Scientist: The target is an ACT domain-containing protein from Alphaproteobacteria: MATSNTNTGEAGTPENDGAPPVACFSVLTEADPSAVPRVLEIFALRDLIPSQIHVTRSGGDNVRAPESELTIDVQVSGVGRDASEAIARKLRAIICVHSVLTSERQPHSSL

The starting binder is a nanobody: QVQLQESGGGLVQPGGSLRLSCAASGTDISLTIMGWYRQAPGKERELVASIGASGDTDYAESVEGRFTISRDNVKNTLYLQMNSLKPEDTAMYYCRDYRSRSWGQGTQVTVSS

Predicted complex (target, then binder):
């Protein structure tokens, strides 16, 4: 029944379709050739297959922003809060990583 | 063809130590991610420790500080040193080569007083 309790009609209750939550990591790094592989190895070592990986390079491509950075966004399902904190801790220990932000979202399987 | 053979399991008292070995053939373990998994009766198989091609390691929180994964690239053998063993560590232990997705046959570790 598609009308009862997804993100539409269910007041204050999450988890209306049983899909696991998605852990999201936003990793800001120096634009170094090793950064992307090192960040992704943290997930591979935990036998995690991200559902999305998105890398954006910013700065350093014009005269007014000579230093450049990478934003590496990784989304992975089935990772609880304790595991997410452990992953973030490992990511922050990578020398070229400036910061790590974590969040959690509920997938919208009805979309 | 990749073959993985675990050994070194056994019966040990709480607080004791064991060293597991995983002899690999048909793959170069220095070029892939290798992992140790365990499965207790009635439970799902869980990752215990992993080591990447770079040498970086990761551990399940329940074993961190007590277990150490390592490898000998000359012998093409993966190891798991298990110290301060607890009854909760009782399980069948398996090694895995991530690239080939191969598993070994397992070695039993039993920790009981």
């Amino acid at each position: 029944m598609a009308t009862s309790n997804t993100n539409t009609g269910e007041a204050g209750t999450p988890e209306n379709d049983g899909a696991p939550p998605v852990a999201c990591f936003s990793v800001l790094t120096e634009a170094d050739p090793s950064a992307v592989p090192r960040v992704l190895e943290i997930f591979a070592l935990r036998d995690l297959i991200p559902s999305q990986i998105h890398v954006t390079r910013s700065g350093g491509d014009n005269v007014r922003a000579p230093e450049s950075e990478l934003t590496i966004d990784v989304q992975v399902s089935g990772v609880g809060r304790d595991a997410s904190e452990a992953i973030a801790r490992k990511l922050r220990a990578i020398i070229c990583v400036h910061s790590v932000l974590t969040s959690e979202r509920q997938p919208h399987s009805s979309l | 063809q990749v073959q993985l053979q675990e050994s070194g399991g056994g019966l040990v008292q709480p607080g004791g130590s064991l060293r597991l070995s995983c002899a690999a053939s048909g793959t170069d373990i220095s070029l892939t991610i290798m992992g140790w998994y365990r499965q207790a009766p009635g439970k799902e198989r869980e990752l215990v420790a992993s080591i990447g091609a770079s040498g970086d390691t990761d551990y399940a929180e329940s074993v961190e500080g007590r277990f150490t994964i390592s490898r000998d690239n000359v012998k093409n053998t993966l190891y798991l040193q298990m110290n301060s063993l607890k009854p909760e560590d009782t399980a069948m232990y398996y090694c895995r080569d991530y690239r080939s997705r191969s598993w070994g046959q397992g070695t039993q570790v039993t920790v009981s007083s």

How does it sit on the target?

Colleague: Every structure and outcome here is a prediction, with no binding measurements behind it. Numbering runs sequentially along each chain, without an antibody scheme.

The binder's CDR2 supplies much of the interface. Its S50 hydrogen-bonds to the backbone of target L45, S54 bonds to target E41, and the T57 backbone bonds to target K90. Binder D58 forms salt bridges with target R46 and K90, while D56 lies near the like-charged target E41. In CDR1, I33 rests on target A44. Framework L47 meets target R46, and framework Y37 joins R96 and Y98 of CDR3 around target D47.

Scientist: What does changing the binder from S to T at position 100 do?

Colleague: The mutant ranks about level with the start, which remains the reference, the best design so far. Neither side chain makes lasting contact with the target from this CDR3 position.

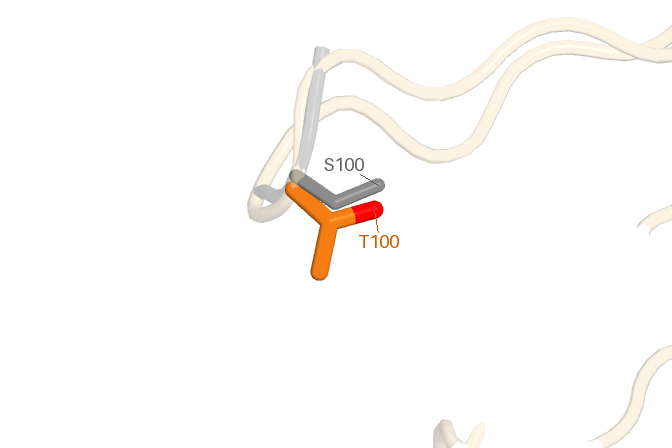
S to T at position 100 has no target residue near enough to draw; close-ups show old side chains in gray, new ones in orange and target residues in blue. These views use one predicted model apiece and draw its polar contacts as dashes; only those that persist from model to model count as bonds in the text.

Scientist: What about G to K at position 52 with D to N at position 58?

Colleague: That ranks far lower, with no reliable placement on the target. Binder G52 only grazes target E41 and L45, and there may be no room for lysine. Asparagine also removes the charge that pairs with target R46 and K90. Either could be responsible.

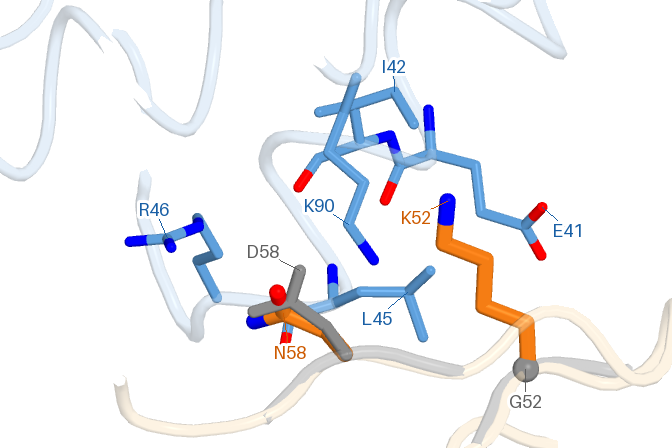
G to K at position 52 and D to N at position 58 are overlaid on the reference pose near target E41, L45, R46 and K90.

Scientist: And D to K at position 56 with Y to V at position 98?

Colleague: The pair is predicted to destabilize the complex greatly, leaving its arrangement uncertain. Lysine might relieve repulsion from target E41, but valine is probably too short to replace the ring lying against target D47. Their effects cannot be separated.

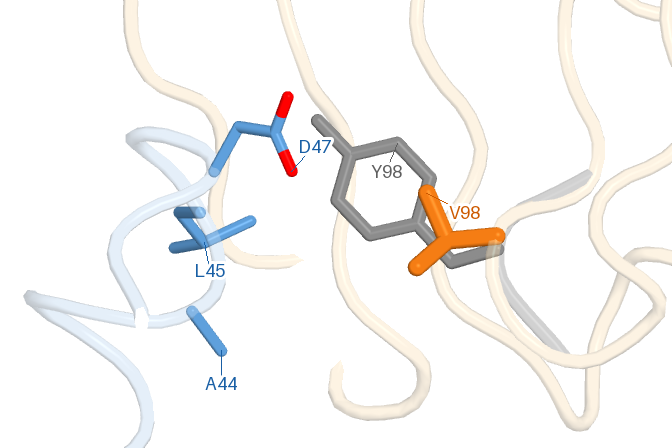
Y to V at position 98 is overlaid on the reference pose beside target A44, L45 and D47.

Scientist: How does S to F at position 50 fare with D to N at position 56?

Colleague: It ranks far lower and has no convincing pose. Asparagine neutralizes the charge near target E41, but phenylalanine cannot make serine's bond to the target L45 backbone and may crowd that spot.

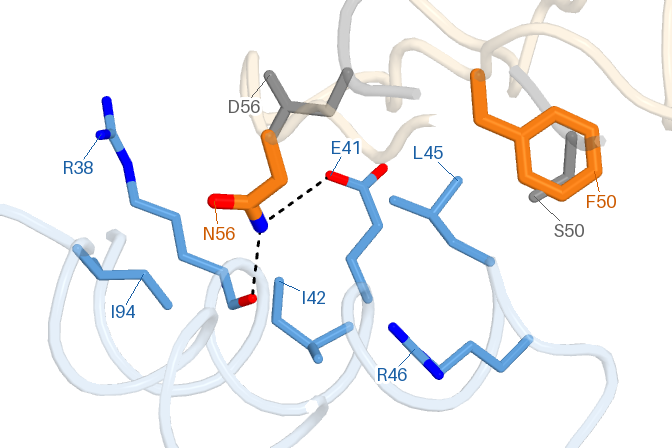
S to F at position 50 and D to N at position 56 appear with target R38, E41, L45 and R46.

Scientist: What about S to Y at position 50 alone?

Colleague: This also ranks far lower, again without a dependable pose. A ring here is enough to do the damage, suggesting that the space against target L45 suits a small side chain.

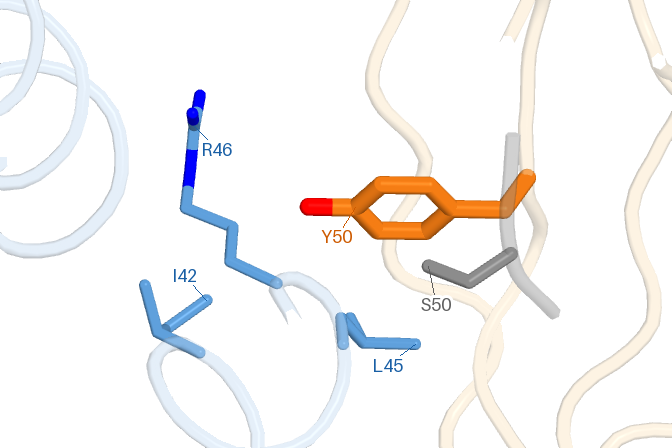
S to Y at position 50 appears with target I42, L45 and R46.

Scientist: And I to V at position 33 with D to E at position 56?

Colleague: This mutant ranks higher and becomes the reference. Binder V33 touches target L45 as well as A44. E56, a carbon longer than aspartate, forms salt bridges with target R38 and K90 and leans on L45. The binder's S54 backbone gains a bond to target E41, although D58 loses its bridge to target K90. Glutamate's reach plausibly helps, but valine may contribute too.

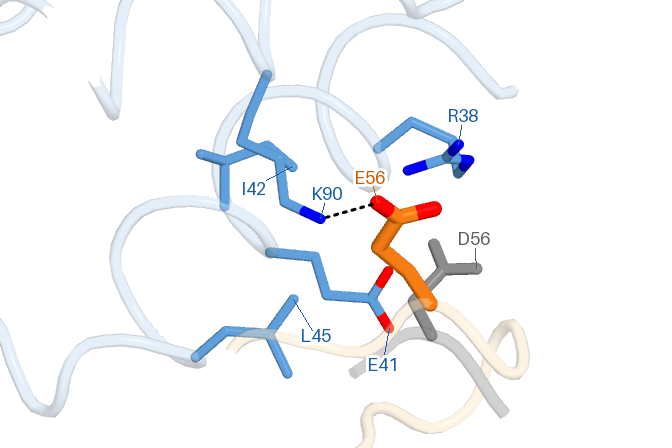
D to E at position 56 appears with target R38, E41, L45 and K90.

Scientist: What follows from S to P at position 50 with D to E at position 58?

Colleague: It ranks lower. Binder E58 bridges to both R46 and K90 on the target, but proline gives up the hydrogen bond to target L45. Binder V33 and Y98 also lose their packing on target L45 and D47, respectively. The added salt bridge apparently cannot compensate.

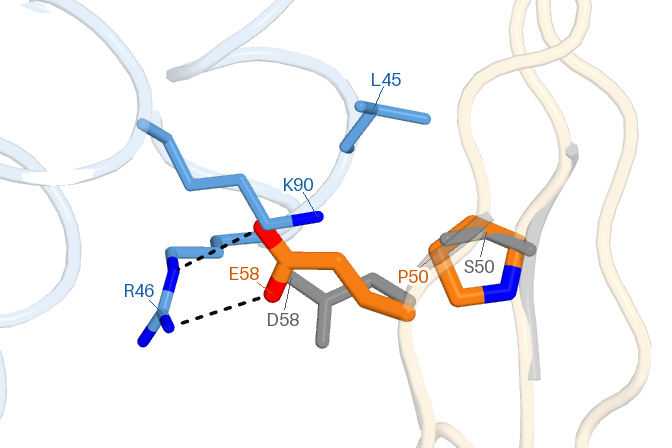
S to P at position 50 and D to E at position 58 appear near target L45, R46 and K90, with the old binder overlaid on the new pose.

Scientist: And S to A at position 50 with S to R at position 54?

Colleague: These are predicted to destabilize the complex. Alanine still touches target L45 but has no hydroxyl to bond with it. Arginine merely brushes target P37 and E41, losing serine's bonds to E41 despite its complementary charge. Other losses include the bridge from binder E56 to target R38.

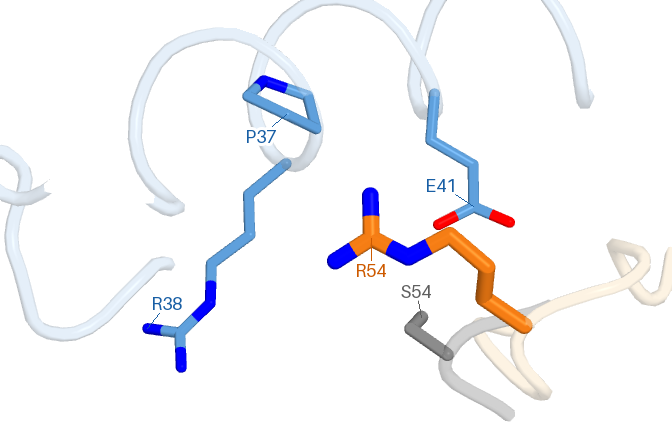
S to R at position 54 appears with target P37, R38 and E41.

Scientist: What of G to F at position 52, A to N at position 53 and D to W at position 58?

Colleague: The mutant ranks far lower, and its placement is unresolved. Tryptophan cannot keep the salt bridge to target R46, and phenylalanine may push CDR2 away from target E41, where the A53 backbone bonds in the reference.

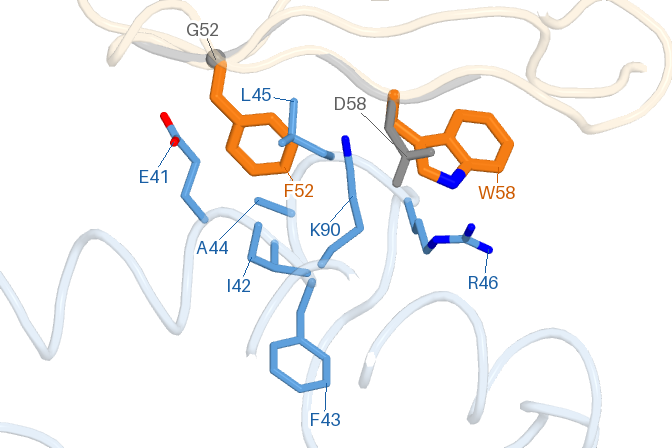
G to F at position 52 and D to W at position 58 are overlaid on the reference pose near target E41, L45, R46 and K90.

Scientist: How about A to P at position 53, S to L at position 54 and Y to F at position 98?

Colleague: Together they are predicted to stabilize the complex, and all carry forward. Leucine lies against target P37, R38 and E41, keeping the backbone bond to E41. Proline loses alanine's bond to that residue, but the backbones of binder G55 and E56 now engage it. E56 gives up its contacts with target L45 and K90, while F98 still rests on target D47. Broader packing and a stiffer loop may explain the gain, though no substitution is isolated.

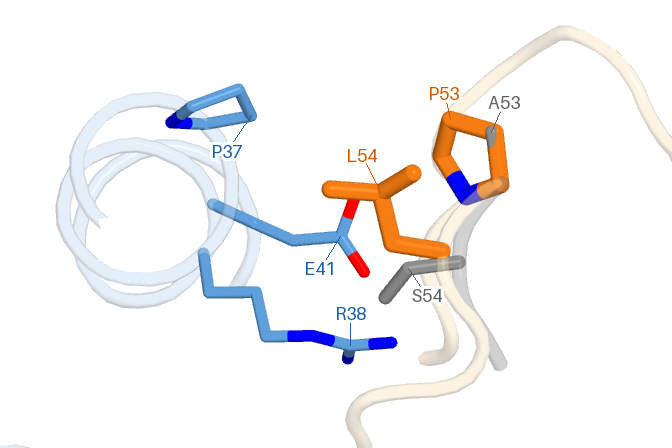
A to P at position 53 and S to L at position 54 appear near target P37, R38 and E41, with the old binder overlaid on the new pose.

Scientist: And G to F at position 52 with F to G at position 98?

Colleague: That ranks far below the new reference, with no trustworthy pose. It adds bulk beside target E41 and L45 while stripping the ring from against target D47, and either could be costly.

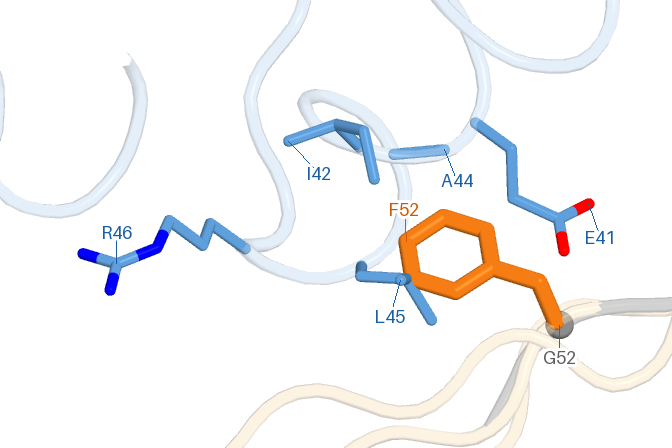
G to F at position 52 is overlaid on the reference pose near target E41, I42 and L45.

Scientist: What about G to N at position 52, G to N at position 55 and D to Q at position 58?

Colleague: The mutant ranks far lower and finds no clear placement. The glycines may let the loop turn closely around target E41, and glutamine lacks the charge to pair with target R46.

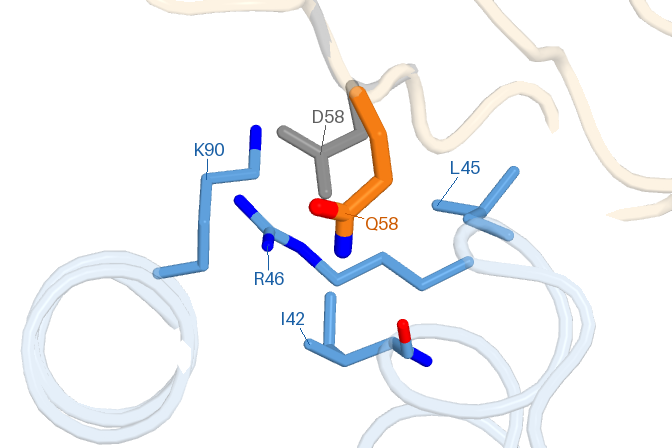
D to Q at position 58 is overlaid on the reference pose near target L45, R46 and K90.

Scientist: And P to A at position 53 with F to V at position 98?

Colleague: They are predicted to destabilize the complex markedly. Alanine regains its backbone bond to target E41, but binder G55 loses its own and E56 stops packing there. Valine scarcely reaches target D47, consistent with a preference for a ring.

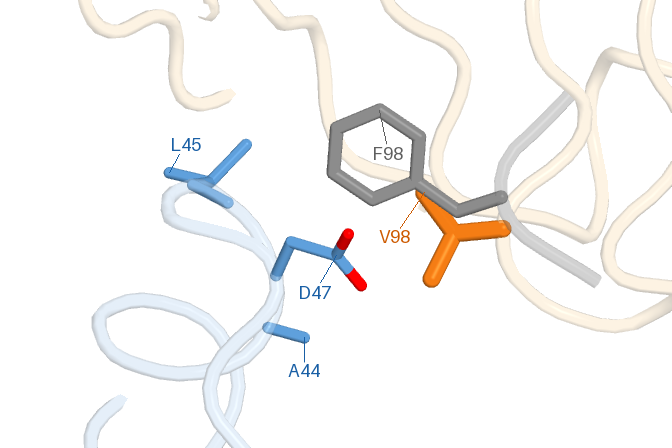
F to V at position 98 appears with target A44, L45 and D47.

Scientist: What does P to Y at position 53 do alone?

Colleague: It ranks lower. Tyrosine's backbone bonds to target E41, but those of binder G55 and E56 no longer do, and L54 leaves target R38. Proline hardly touches the target, so its value probably lies in shaping the loop.

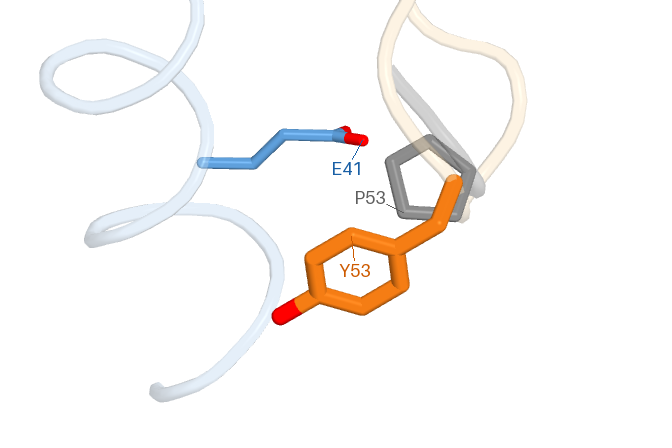
P to Y at position 53 appears with target E41.

Scientist: How about G to A at position 52 with P to A at position 53?

Colleague: This ranks far lower. Binder A52 gains packing on target E41 and L45, yet L54 comes off target P37 and R38, and G55 loses its bond to target E41. Even a methyl group may displace the loop, though losing proline could do so too.

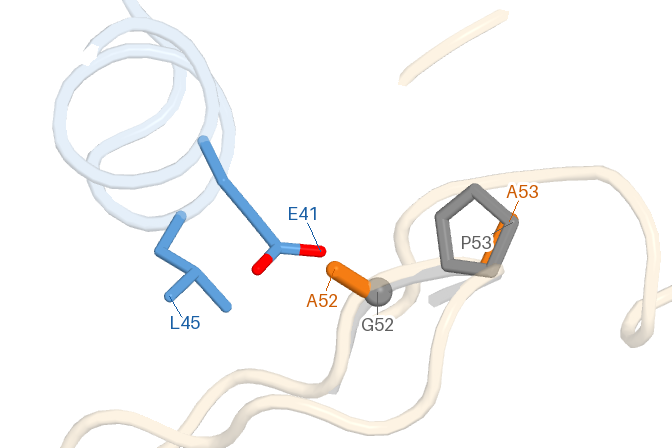
G to A at position 52 and P to A at position 53 appear near target E41 and L45, with the old binder overlaid on the new pose.

Scientist: And P to H at position 53?

Colleague: Histidine is predicted to destabilize the complex greatly. Like proline, it only skims target E41, but binder L54 loses its backbone bond there and its packing on target P37 and R38. Again the effect seems to pass through neighbouring residues.

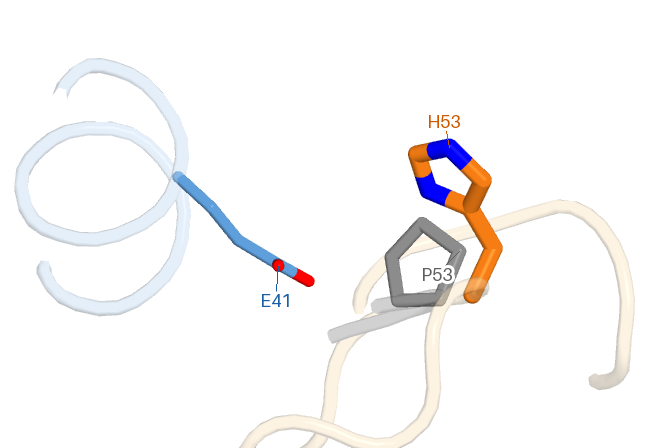
P to H at position 53 appears with target E41.

Scientist: What about E to Y at position 56?

Colleague: It ranks higher and becomes the reference. The salt bridge to target R38 goes, but tyrosine keeps the backbone bond to target E41 and extends the packing from E41 and I42 to R38 and I94. Covering this partly hydrophobic patch appears to be worth more than the charge pair.

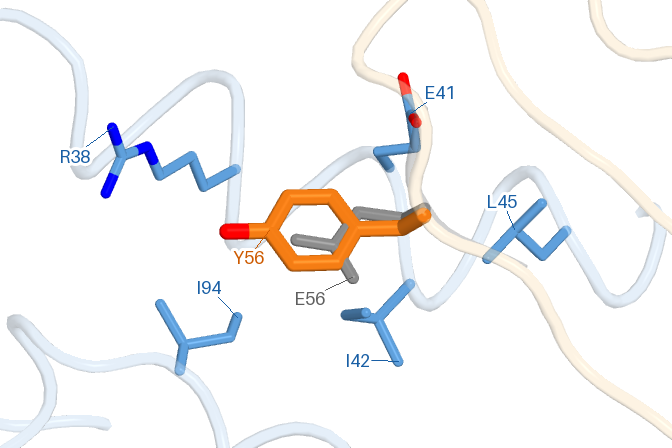
E to Y at position 56 appears with target R38, E41, I42, L45 and I94.

Scientist: Which design is best overall?

Colleague: That mutant, which ranks far higher than the start and carries V33, P53, L54, Y56 and F98: QVQLQESGGGLVQPGGSLRLSCAASGTDISLTVMGWYRQAPGKERELVASIGPLGYTDYAESVEGRFTISRDNVKNTLYLQMNSLKPEDTAMYYCRDFRSRSWGQGTQVTVSS

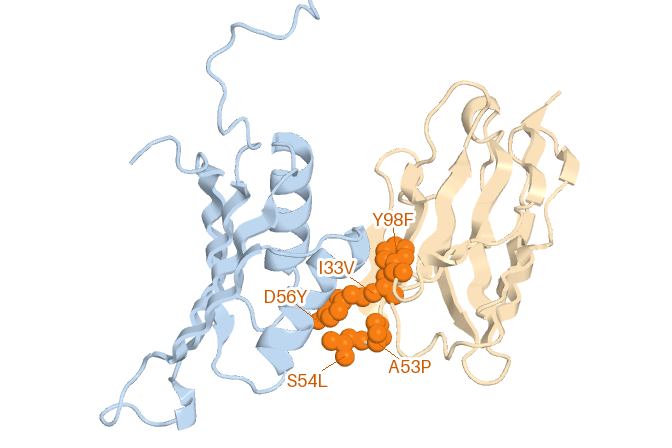
The final complex shows the target in pale blue and the binder in pale orange, with side chains that differ from the start as orange spheres.

Scientist: So what does this target want from a binder?

Colleague: The predictions favor a CDR2 whose backbone at positions 54 to 56 bonds to target E41, apparently helped by G52 and P53. Hydrophobic L54 and aromatic Y56 then cover the target around P37, R38, I42 and I94. Small, polar S50 bonds to the target L45 backbone, with compact V33 against target A44 and L45. Acidic D58 pairs with target R46, and the T57 backbone holds target K90. Target D47 takes a ring at binder position 98 and salt bridges from R96 and R101.

They disfavor bulk at binder position 50 and replacing P53 in the final loop. Less certainly, because those substitutions come in combinations, they also argue against losing the hydroxyl at 50, adding a side chain at 52, removing the charge at 58 or dropping the ring at 98.